# Designing a minibinder against a core-binding domain protein

The target is a core-binding (CB) domain-containing protein from Actinomycetes.

Target sequence: MVGDEYYPDHLLPVIREQEVRYRRFAELREQVLLEYGYNTARAYWGDLEDVFRWAVERDKDVLALTEKDVKQYIALLRRRKYSHNTIRRHVTTLRKLYDELISRGHRNDNPAKRVIVTSVATKPNAV

Starting binder, the first working design: MEEIIKELEKVLENLYEENKDDMSKTDLYYFLEGIIKGYIRYVSRNNKKLSKINEDELDKIIDDVKYKILKKLFQ

Co-folded model of the target and the binder:
Amino acid sequence: MVGDEYYPDHLLPVIREQEVRYRRFAELREQVLLEYGYNTARAYWGDLEDVFRWAVERDKDVLALTEKDVKQYIALLRRRKYSHNTIRRHVTTLRKLYDELISRGHRNDNPAKRVIVTSVATKPNAV
Amino acid sequence: MEEIIKELEKVLENLYEENKDDMSKTDLYYFLEGIIKGYIRYVSRNNKKLSKINEDELDKIIDDVKYKILKKLFQ
Repeated sequence: MVGDEYYPDHLLPVIREQEVRYRRFAELREQVLLEYGYNTARAYWGDLEDVFRWAVERDKDVLALTEKDVKQYIALLRRRKYSHNTIRRHVTTLRKLYDELISRGHRNDNPAKRVIVTSVATKPNAV
Repeated sequence: MEEIIKELEKVLENLYEENKDDMSKTDLYYFLEGIIKGYIRYVSRNNKKLSKINEDELDKIIDDVKYKILKKLFQ
């Protein structure tokens, strides 16, 4: 691996912060997926890529999301018209991700634990 | 701001080449986007000339930098 000496000192803290965020996320993603067969792991991988993208787009650390953040993400999935089962799978995947963080002592709450996915979109996009 | 963008472009090209075989395209794209956003927000907070830019203008600058650099790398 090319070392940090190729990067300007004023950029290095930003690079290191993003590297730590990604590395922790990627490691946790791998750990969460180890217990599943190939097809299930592929689906959950996609779910985790989508939330990582969402967090970066909103200048957030995916591993530090709040319950409010998770609710906002789920509202986005409803606006994308994903099926109830697809949205439920995303919530399940998020719960597993944050349970792994808790088991490692990095967090003491699961922000997806109390998020409920109803089978009926409420007033869907009504207003 | 052009000097900042040129410096970022070189840095992101190096990071792209170092990691393109070890990261998925999606992961690498958003990893680099995070660096762009983090740095531009850092500079805006620590530069008097740039600290008066509102959030909408800052987001537009970030989007322009993303388009210039990431489109080139991931085309």

Every structure and binding outcome described here is a computational prediction rather than a measurement.

## 1. Mutant L8F+L15V+G34H

Is L8F+L15V+G34H affinity-enhancing, affinity-reducing or neutral?

Prediction: Strongly affinity-reducing, so the working design stays.

In the binder's first helix, Leu8 rests against target Leu11, and Leu15 against target Tyr7 and Ile15. Gly34, in its second helix, grazes target Gln18 and Val56. The mutant cannot be placed reliably. Histidine may crowd the space that glycine leaves, though either leucine replacement could also contribute.

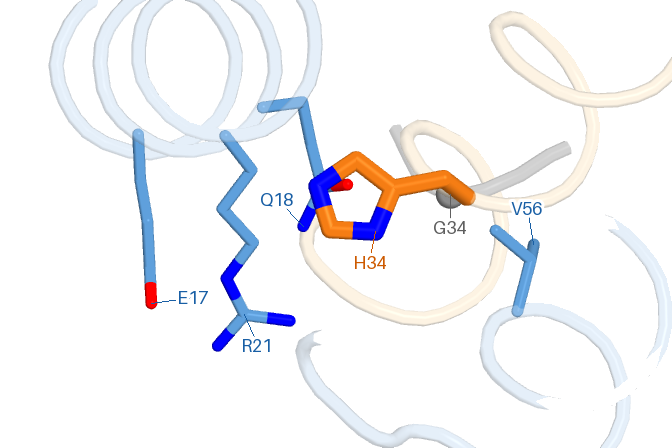
G34H laid onto the working design's pose, with the old residue gray, the new one orange, and target Glu17, Gln18, Arg21 and Val56 blue. Each close-up shows one of several predicted models, with close polar atoms joined by dashes; only those that persist from model to model count as bonds in the text.

## 2. Mutant L15Y+T26V+F31L

Compared with the working design, does L15Y+T26V+F31L improve binding?

Prediction: No, binding declines, and the mutant is set aside.

Binder Tyr15 adds a hydrogen bond to target Glu19, but binder position 31 loses its packing there, and position 26 switches from target Glu49 to Trp45. Binder Tyr30 also leaves target Phe52 and Val56. The lost nonpolar packing may outweigh the new bond.

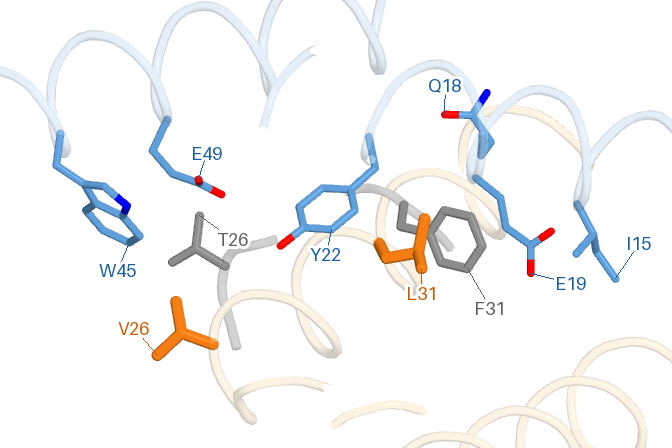
F31L and T26V with target Gln18, Glu19, Trp45 and Glu49.

## 3. Mutant E18L+I35W+G38F

Is E18L+I35W+G38F a poorer binder than the working design?

Prediction: Yes, a much poorer one, and it is dropped.

Leucine cannot make binder Glu18's hydrogen bond to target Tyr7. Large rings also arrive where binder Ile35 meets target Ile15 and Gln18, and where binder Gly38 skims target Val14. Crowding is plausible, but no dependable complex emerges to show it.

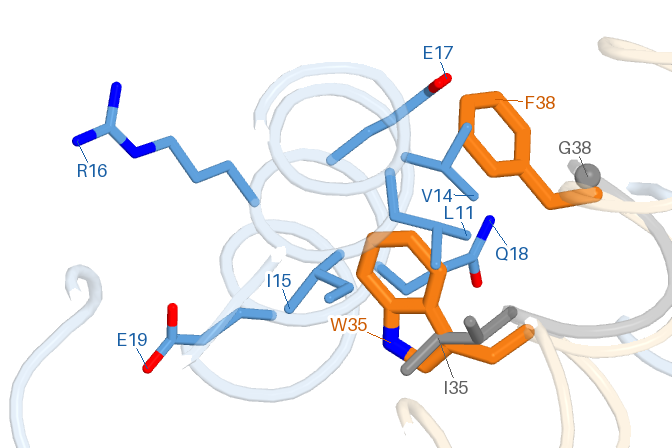
I35W and G38F laid onto the working design's pose, near target Val14, Ile15 and Gln18.

## 4. Mutant S24V+R41K

If we make S24V+R41K, do we lose affinity?

Prediction: No, affinity is about the same, and the working design stays.

The binder's loop loses Ser24's hydrogen bond to target Glu49. Binder Lys41 still touches target Asp59, without arginine's salt bridge. Neither polar link appears essential, perhaps because water competes for these groups.

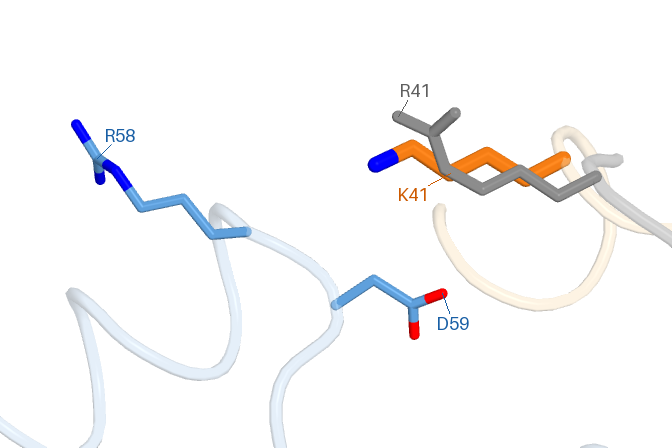
R41K beside target Arg58 and Asp59.

## 5. Mutant D27A+E33Q+Y39R

Would D27A+E33Q+Y39R outcompete the working design for the target?

Prediction: No, plausibly it would lose by a wide margin, so it is discarded.

Binder Asp27 forms a hydrogen bond with target Tyr22 and a salt bridge with target Arg29, both impossible for alanine. Binder Tyr39 lies against target His10, Leu11 and Val14, a largely nonpolar patch that may suit arginine poorly, and binder Glu33 touches target Val56. The mutant's placement is uncertain, and no single replacement can be blamed.

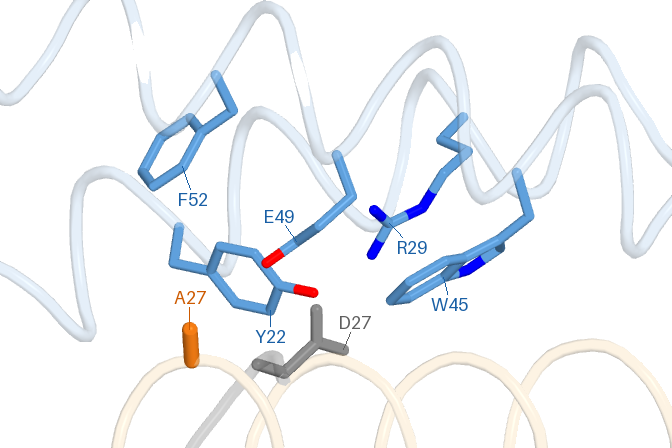
D27A with target Tyr22, Arg29 and Glu49.

## 6. Mutant V11W+I35L

How would V11W+I35L change the interaction with the target?

Prediction: It would weaken it greatly, so neither replacement is kept.

Binder Val11 nestles among target Tyr7, Pro8 and Leu11, where tryptophan may be too large. Binder Leu35 would present different branching to target Ile15 and Gln18. Without a reliable bound structure, both explanations remain tentative.

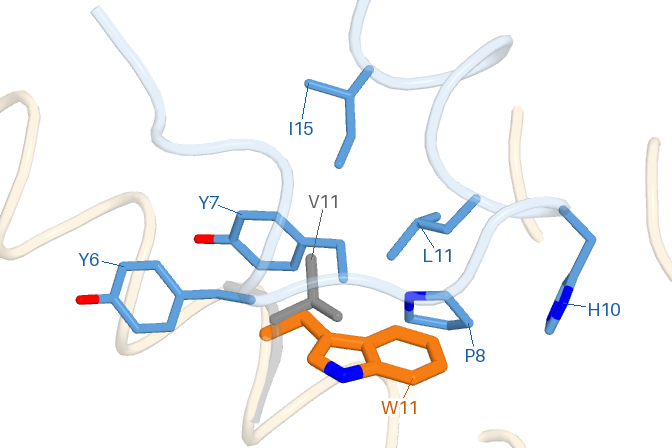
V11W among target Tyr7, Pro8 and Leu11.

## 7. Mutant L15F+I35L

Does L15F+I35L enhance affinity, reduce it or leave it unchanged?

Prediction: It reduces affinity sharply, and the working design stands.

Binder Leu15 and Ile35 both contact target Ile15. Their replacements remain hydrophobic, yet no convincing binding mode appears, suggesting that shape matters here. I35L is shared with the previous mutant but is not tested alone.

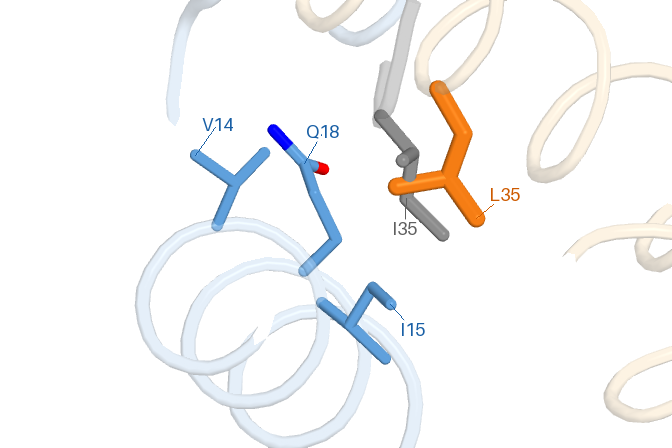
I35L beside target Val14, Ile15 and Gln18.

## 8. Mutant F31L+Y39F

Does F31L+Y39F bind better than the working design?

Prediction: No, binding is on a par, and the pair is not adopted.

Binder Leu31 preserves the packing against target Gln18 and Glu19. Binder Phe39 stays against target His10 and Leu11, losing the hydrogen bond to His10 and the contact with Val14. The tyrosine hydroxyl thus seems dispensable, and F31L looks less likely to explain mutant 2.

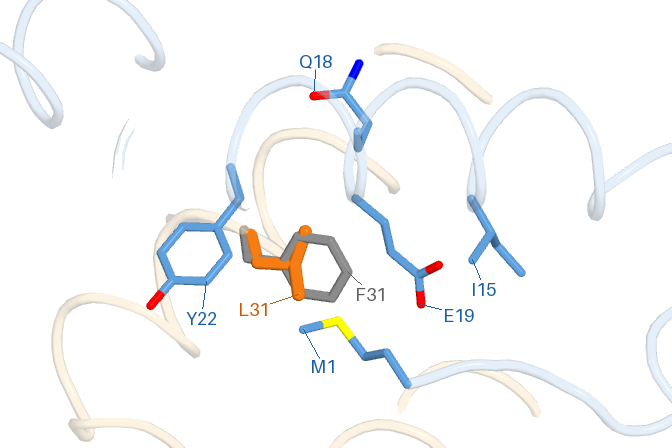
F31L with target Gln18, Glu19 and Tyr22.

## 9. Mutant N14M+M23R

Does N14M+M23R bind more poorly than the working design?

Prediction: Yes, far more poorly, so it is dropped.

Binder Asn14 only brushes target Tyr7, while Met23 in the binder's loop leans on target Tyr22. Putting a charge into that nonpolar contact may be costly, although the mutant's position is too uncertain to tell.

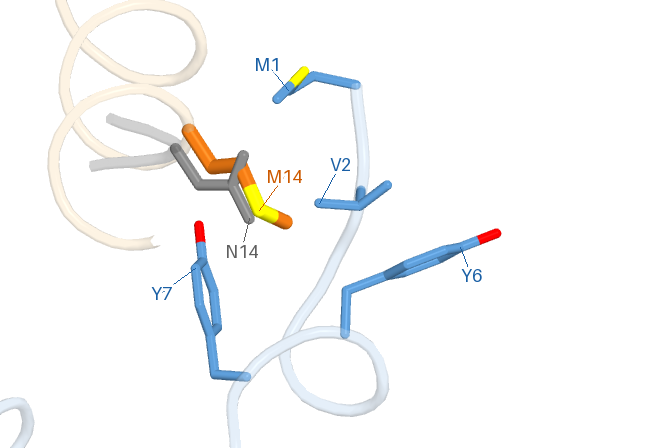
N14M near target Tyr6 and Tyr7.

## 10. Mutant Y30I+S44A

Do we lose affinity by making Y30I+S44A?

Prediction: No, we gain it, and this mutant becomes the working design.

Binder Ile30 keeps tyrosine's packing against target Phe52, Arg53 and Val56 but gives up its hydrogen bond to Arg53. Binder position 44 has no lasting target contact before or after, and the salt bridge from binder Arg41 to target Asp59 disappears.

The contacts alone do not explain the gain. A compact hydrophobic residue may fit better at position 30, or alanine may stabilize the second helix.

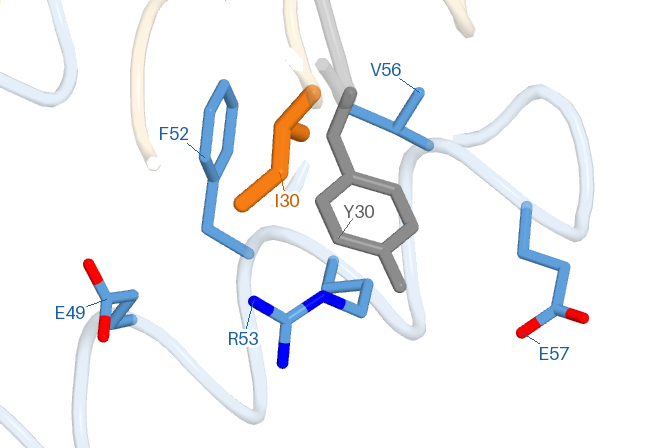
Y30I against target Phe52, Arg53 and Val56.

## 11. Mutant L28I+I30Y+Y42E

Would L28I+I30Y+Y42E beat the working design in competition for the target?

Prediction: No, plausibly it would lose, so it is set aside.

Binder Tyr30 regains its hydrogen bond to target Arg53. Binder position 28 still has no stable target contact, and Glu42 loses tyrosine's faint touch on target His10. The result fits a preference for Ile30, though the other replacements could affect the binder's fold.

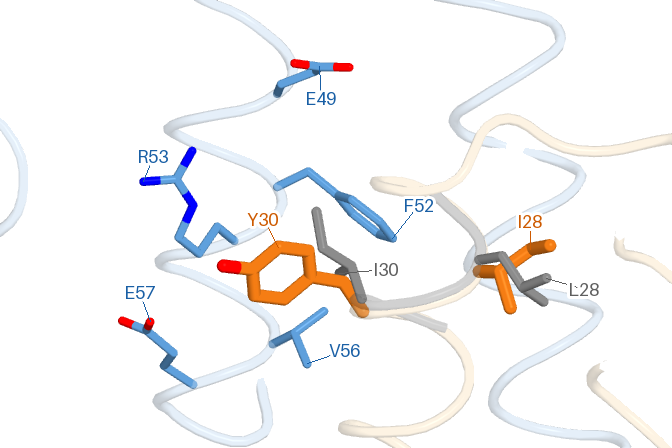
I30Y and L28I with target Phe52, Arg53 and Val56.

## 12. Mutant M23W+I30E

What would M23W+I30E do to the interaction?

Prediction: It would weaken it severely, and the working design stays.

No trustworthy complex is found. Binder Glu30 would bring a negative charge to target Phe52 and Val56, where shedding water is likely to be costly. Binder Trp23 may also be too bulky for methionine's place beside target Tyr22.

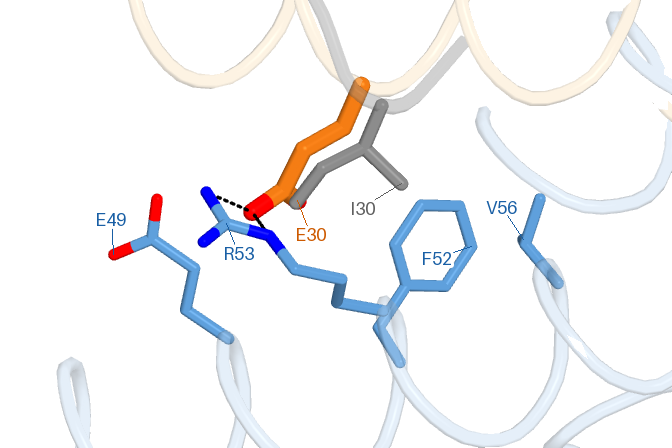
I30E near target Glu49, Phe52, Arg53 and Val56.

## 13. Mutant V11L+G38M

Should V11L+G38M be classed as affinity-enhancing, affinity-reducing or neutral?

Prediction: Strongly affinity-reducing, and it is not kept.

Binder Leu11 retains target Tyr7 and reaches Ile15, but binder positions 7 and 11 both lose their packing against target Pro8 and Leu11. Binder Met38 now presses against target Val14 and Asp59. The larger side chains may shift the binder out of its fit, despite the new contacts.

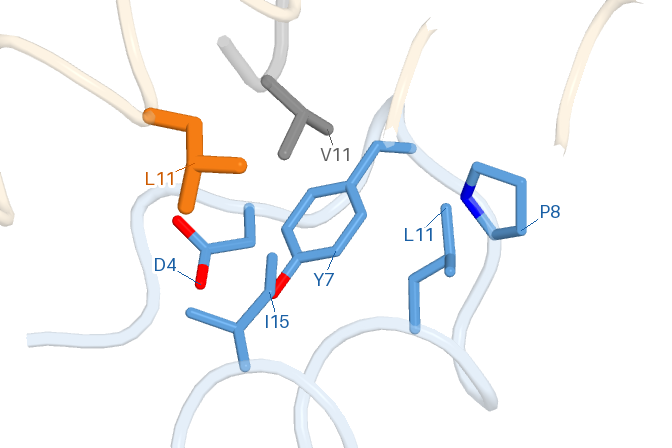
V11L with target Tyr7, Pro8, Leu11 and Ile15.

## 14. Mutant G34A+K37I

Relative to the working design, is binding improved by G34A+K37I?

Prediction: Yes, binding improves, and both replacements are carried forward.

Binder Ala34 settles against target Gln18 and Val56, which glycine hardly reaches. Binder Ile37 gives up lysine's hydrogen bond to the backbone of target Glu57 and spreads across target Val56, Glu57 and Asp59. Fuller packing around Val56 may explain the pair's gain, perhaps helped by alanine's preference for helices.

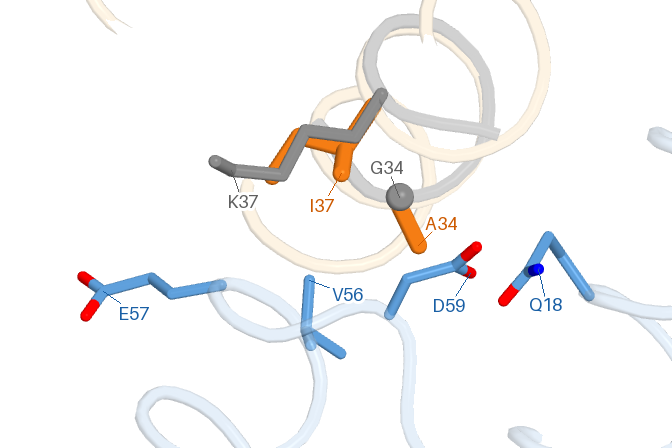
K37I and G34A with target Gln18, Val56, Glu57 and Asp59.

## 15. Mutant F31K+I37T

Is F31K+I37T a weaker binder than the working design?

Prediction: Yes, a far weaker one, so it is discarded.

Binder Phe31 lies against target Met1, Gln18 and Glu19, and binder Ile37 against target Val56, Glu57 and Asp59. Both replacements add polarity, and the mutant has no well-defined placement. Since leucine is tolerated at position 31 in mutant 8, lost hydrophobic packing seems a likelier cause than loss of the ring itself.

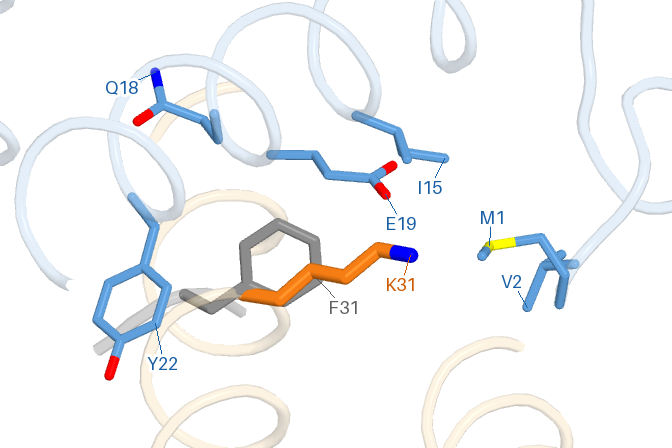
F31K near target Met1, Gln18 and Glu19.

## 16. Mutant E7D+V11A+G38S

If we introduce E7D+V11A+G38S, does affinity fall?

Prediction: No, it rises, and all three replacements join the working design.

Binder Ser38 gains a hydrogen bond to target Asp59. The first helix gives up contacts, including a hydrogen bond to target His10: binder Asp7 keeps only target Pro8, and binder Ala11 only target Tyr7. The new bond may help, or the shorter side chains may let the binder sit more comfortably.

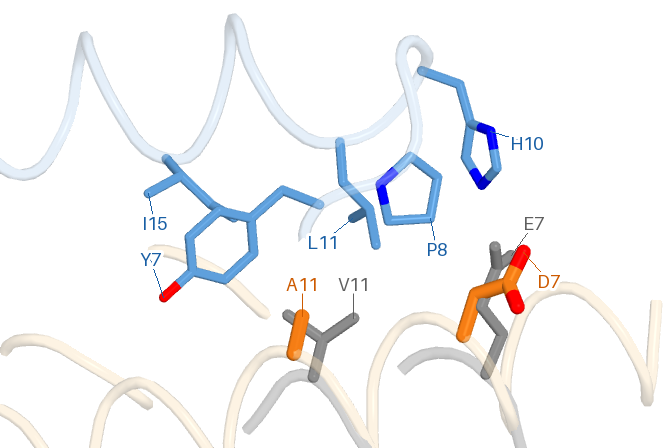
V11A and E7D with target Tyr7, Pro8, His10 and Leu11.

## 17. Mutant N14H+T26V

Would N14H+T26V outcompete the working design?

Prediction: No, plausibly it would lose, so neither replacement is kept.

Binder Asn14 by now rests against target Tyr6 and Tyr7, whereas histidine only grazes Tyr7. Binder Val26 trades target Glu49 for Trp45, and binder Ile30 slides from target Arg53 and Val56 toward Tyr22, Trp45 and Glu49. Mutant 2 also contains T26V and loses packing at Val56, which implicates this replacement without isolating it.

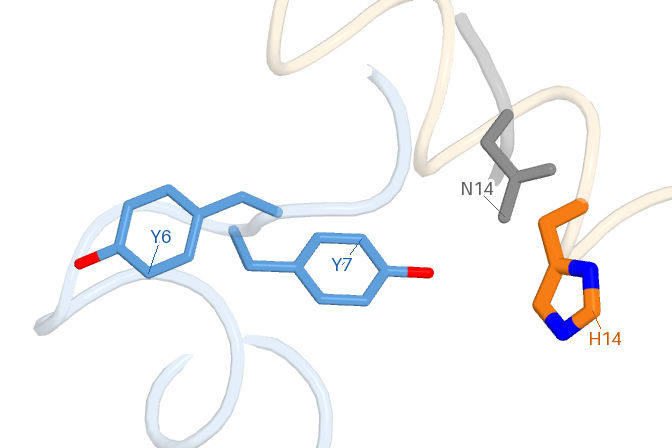
N14H beside target Tyr6 and Tyr7.

## The final design and what the target favors

Mutant 16 is the best overall, carrying E7D+V11A+Y30I+G34A+K37I+G38S+S44A. It is predicted to bind far better than the starting binder, with a confidently modelled interface.

Final sequence: MEEIIKDLEKALENLYEENKDDMSKTDLYIFLEAIIISYIRYVARNNKKLSKINEDELDKIIDDVKYKILKKLFQ

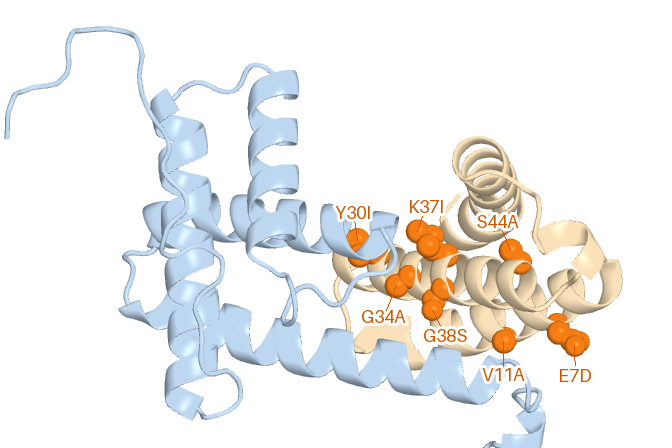
The whole final complex, with the target pale blue, the binder pale orange and the side chains that differ from the start as orange spheres.

The predictions favor a second helix that carries most of the interface through well-fitted hydrophobic side chains. Binder Ile30, Ala34 and Ile37 surround target Val56, while binder Phe31 and Ile35 cover target Ile15, Gln18 and Glu19. An aromatic ring at binder position 39 suits target His10 and Leu11. Outside that helix, binder Ala11, Asn14 and Leu15 meet target Tyr7, and binder Met23 meets target Tyr22.

The favored design also has polar links from binder Asp27 to target Tyr22 and Arg29, from binder Glu18 to target Tyr7, and from binder Ser38 to target Asp59.

Because the replacements come in groups, preferences at single positions remain inferences. On that footing, the predictions favor keeping binder positions 11, 34 and 38 small, retaining Thr26 and Ile35, and avoiding charged side chains at positions 23, 30, 31 and 39.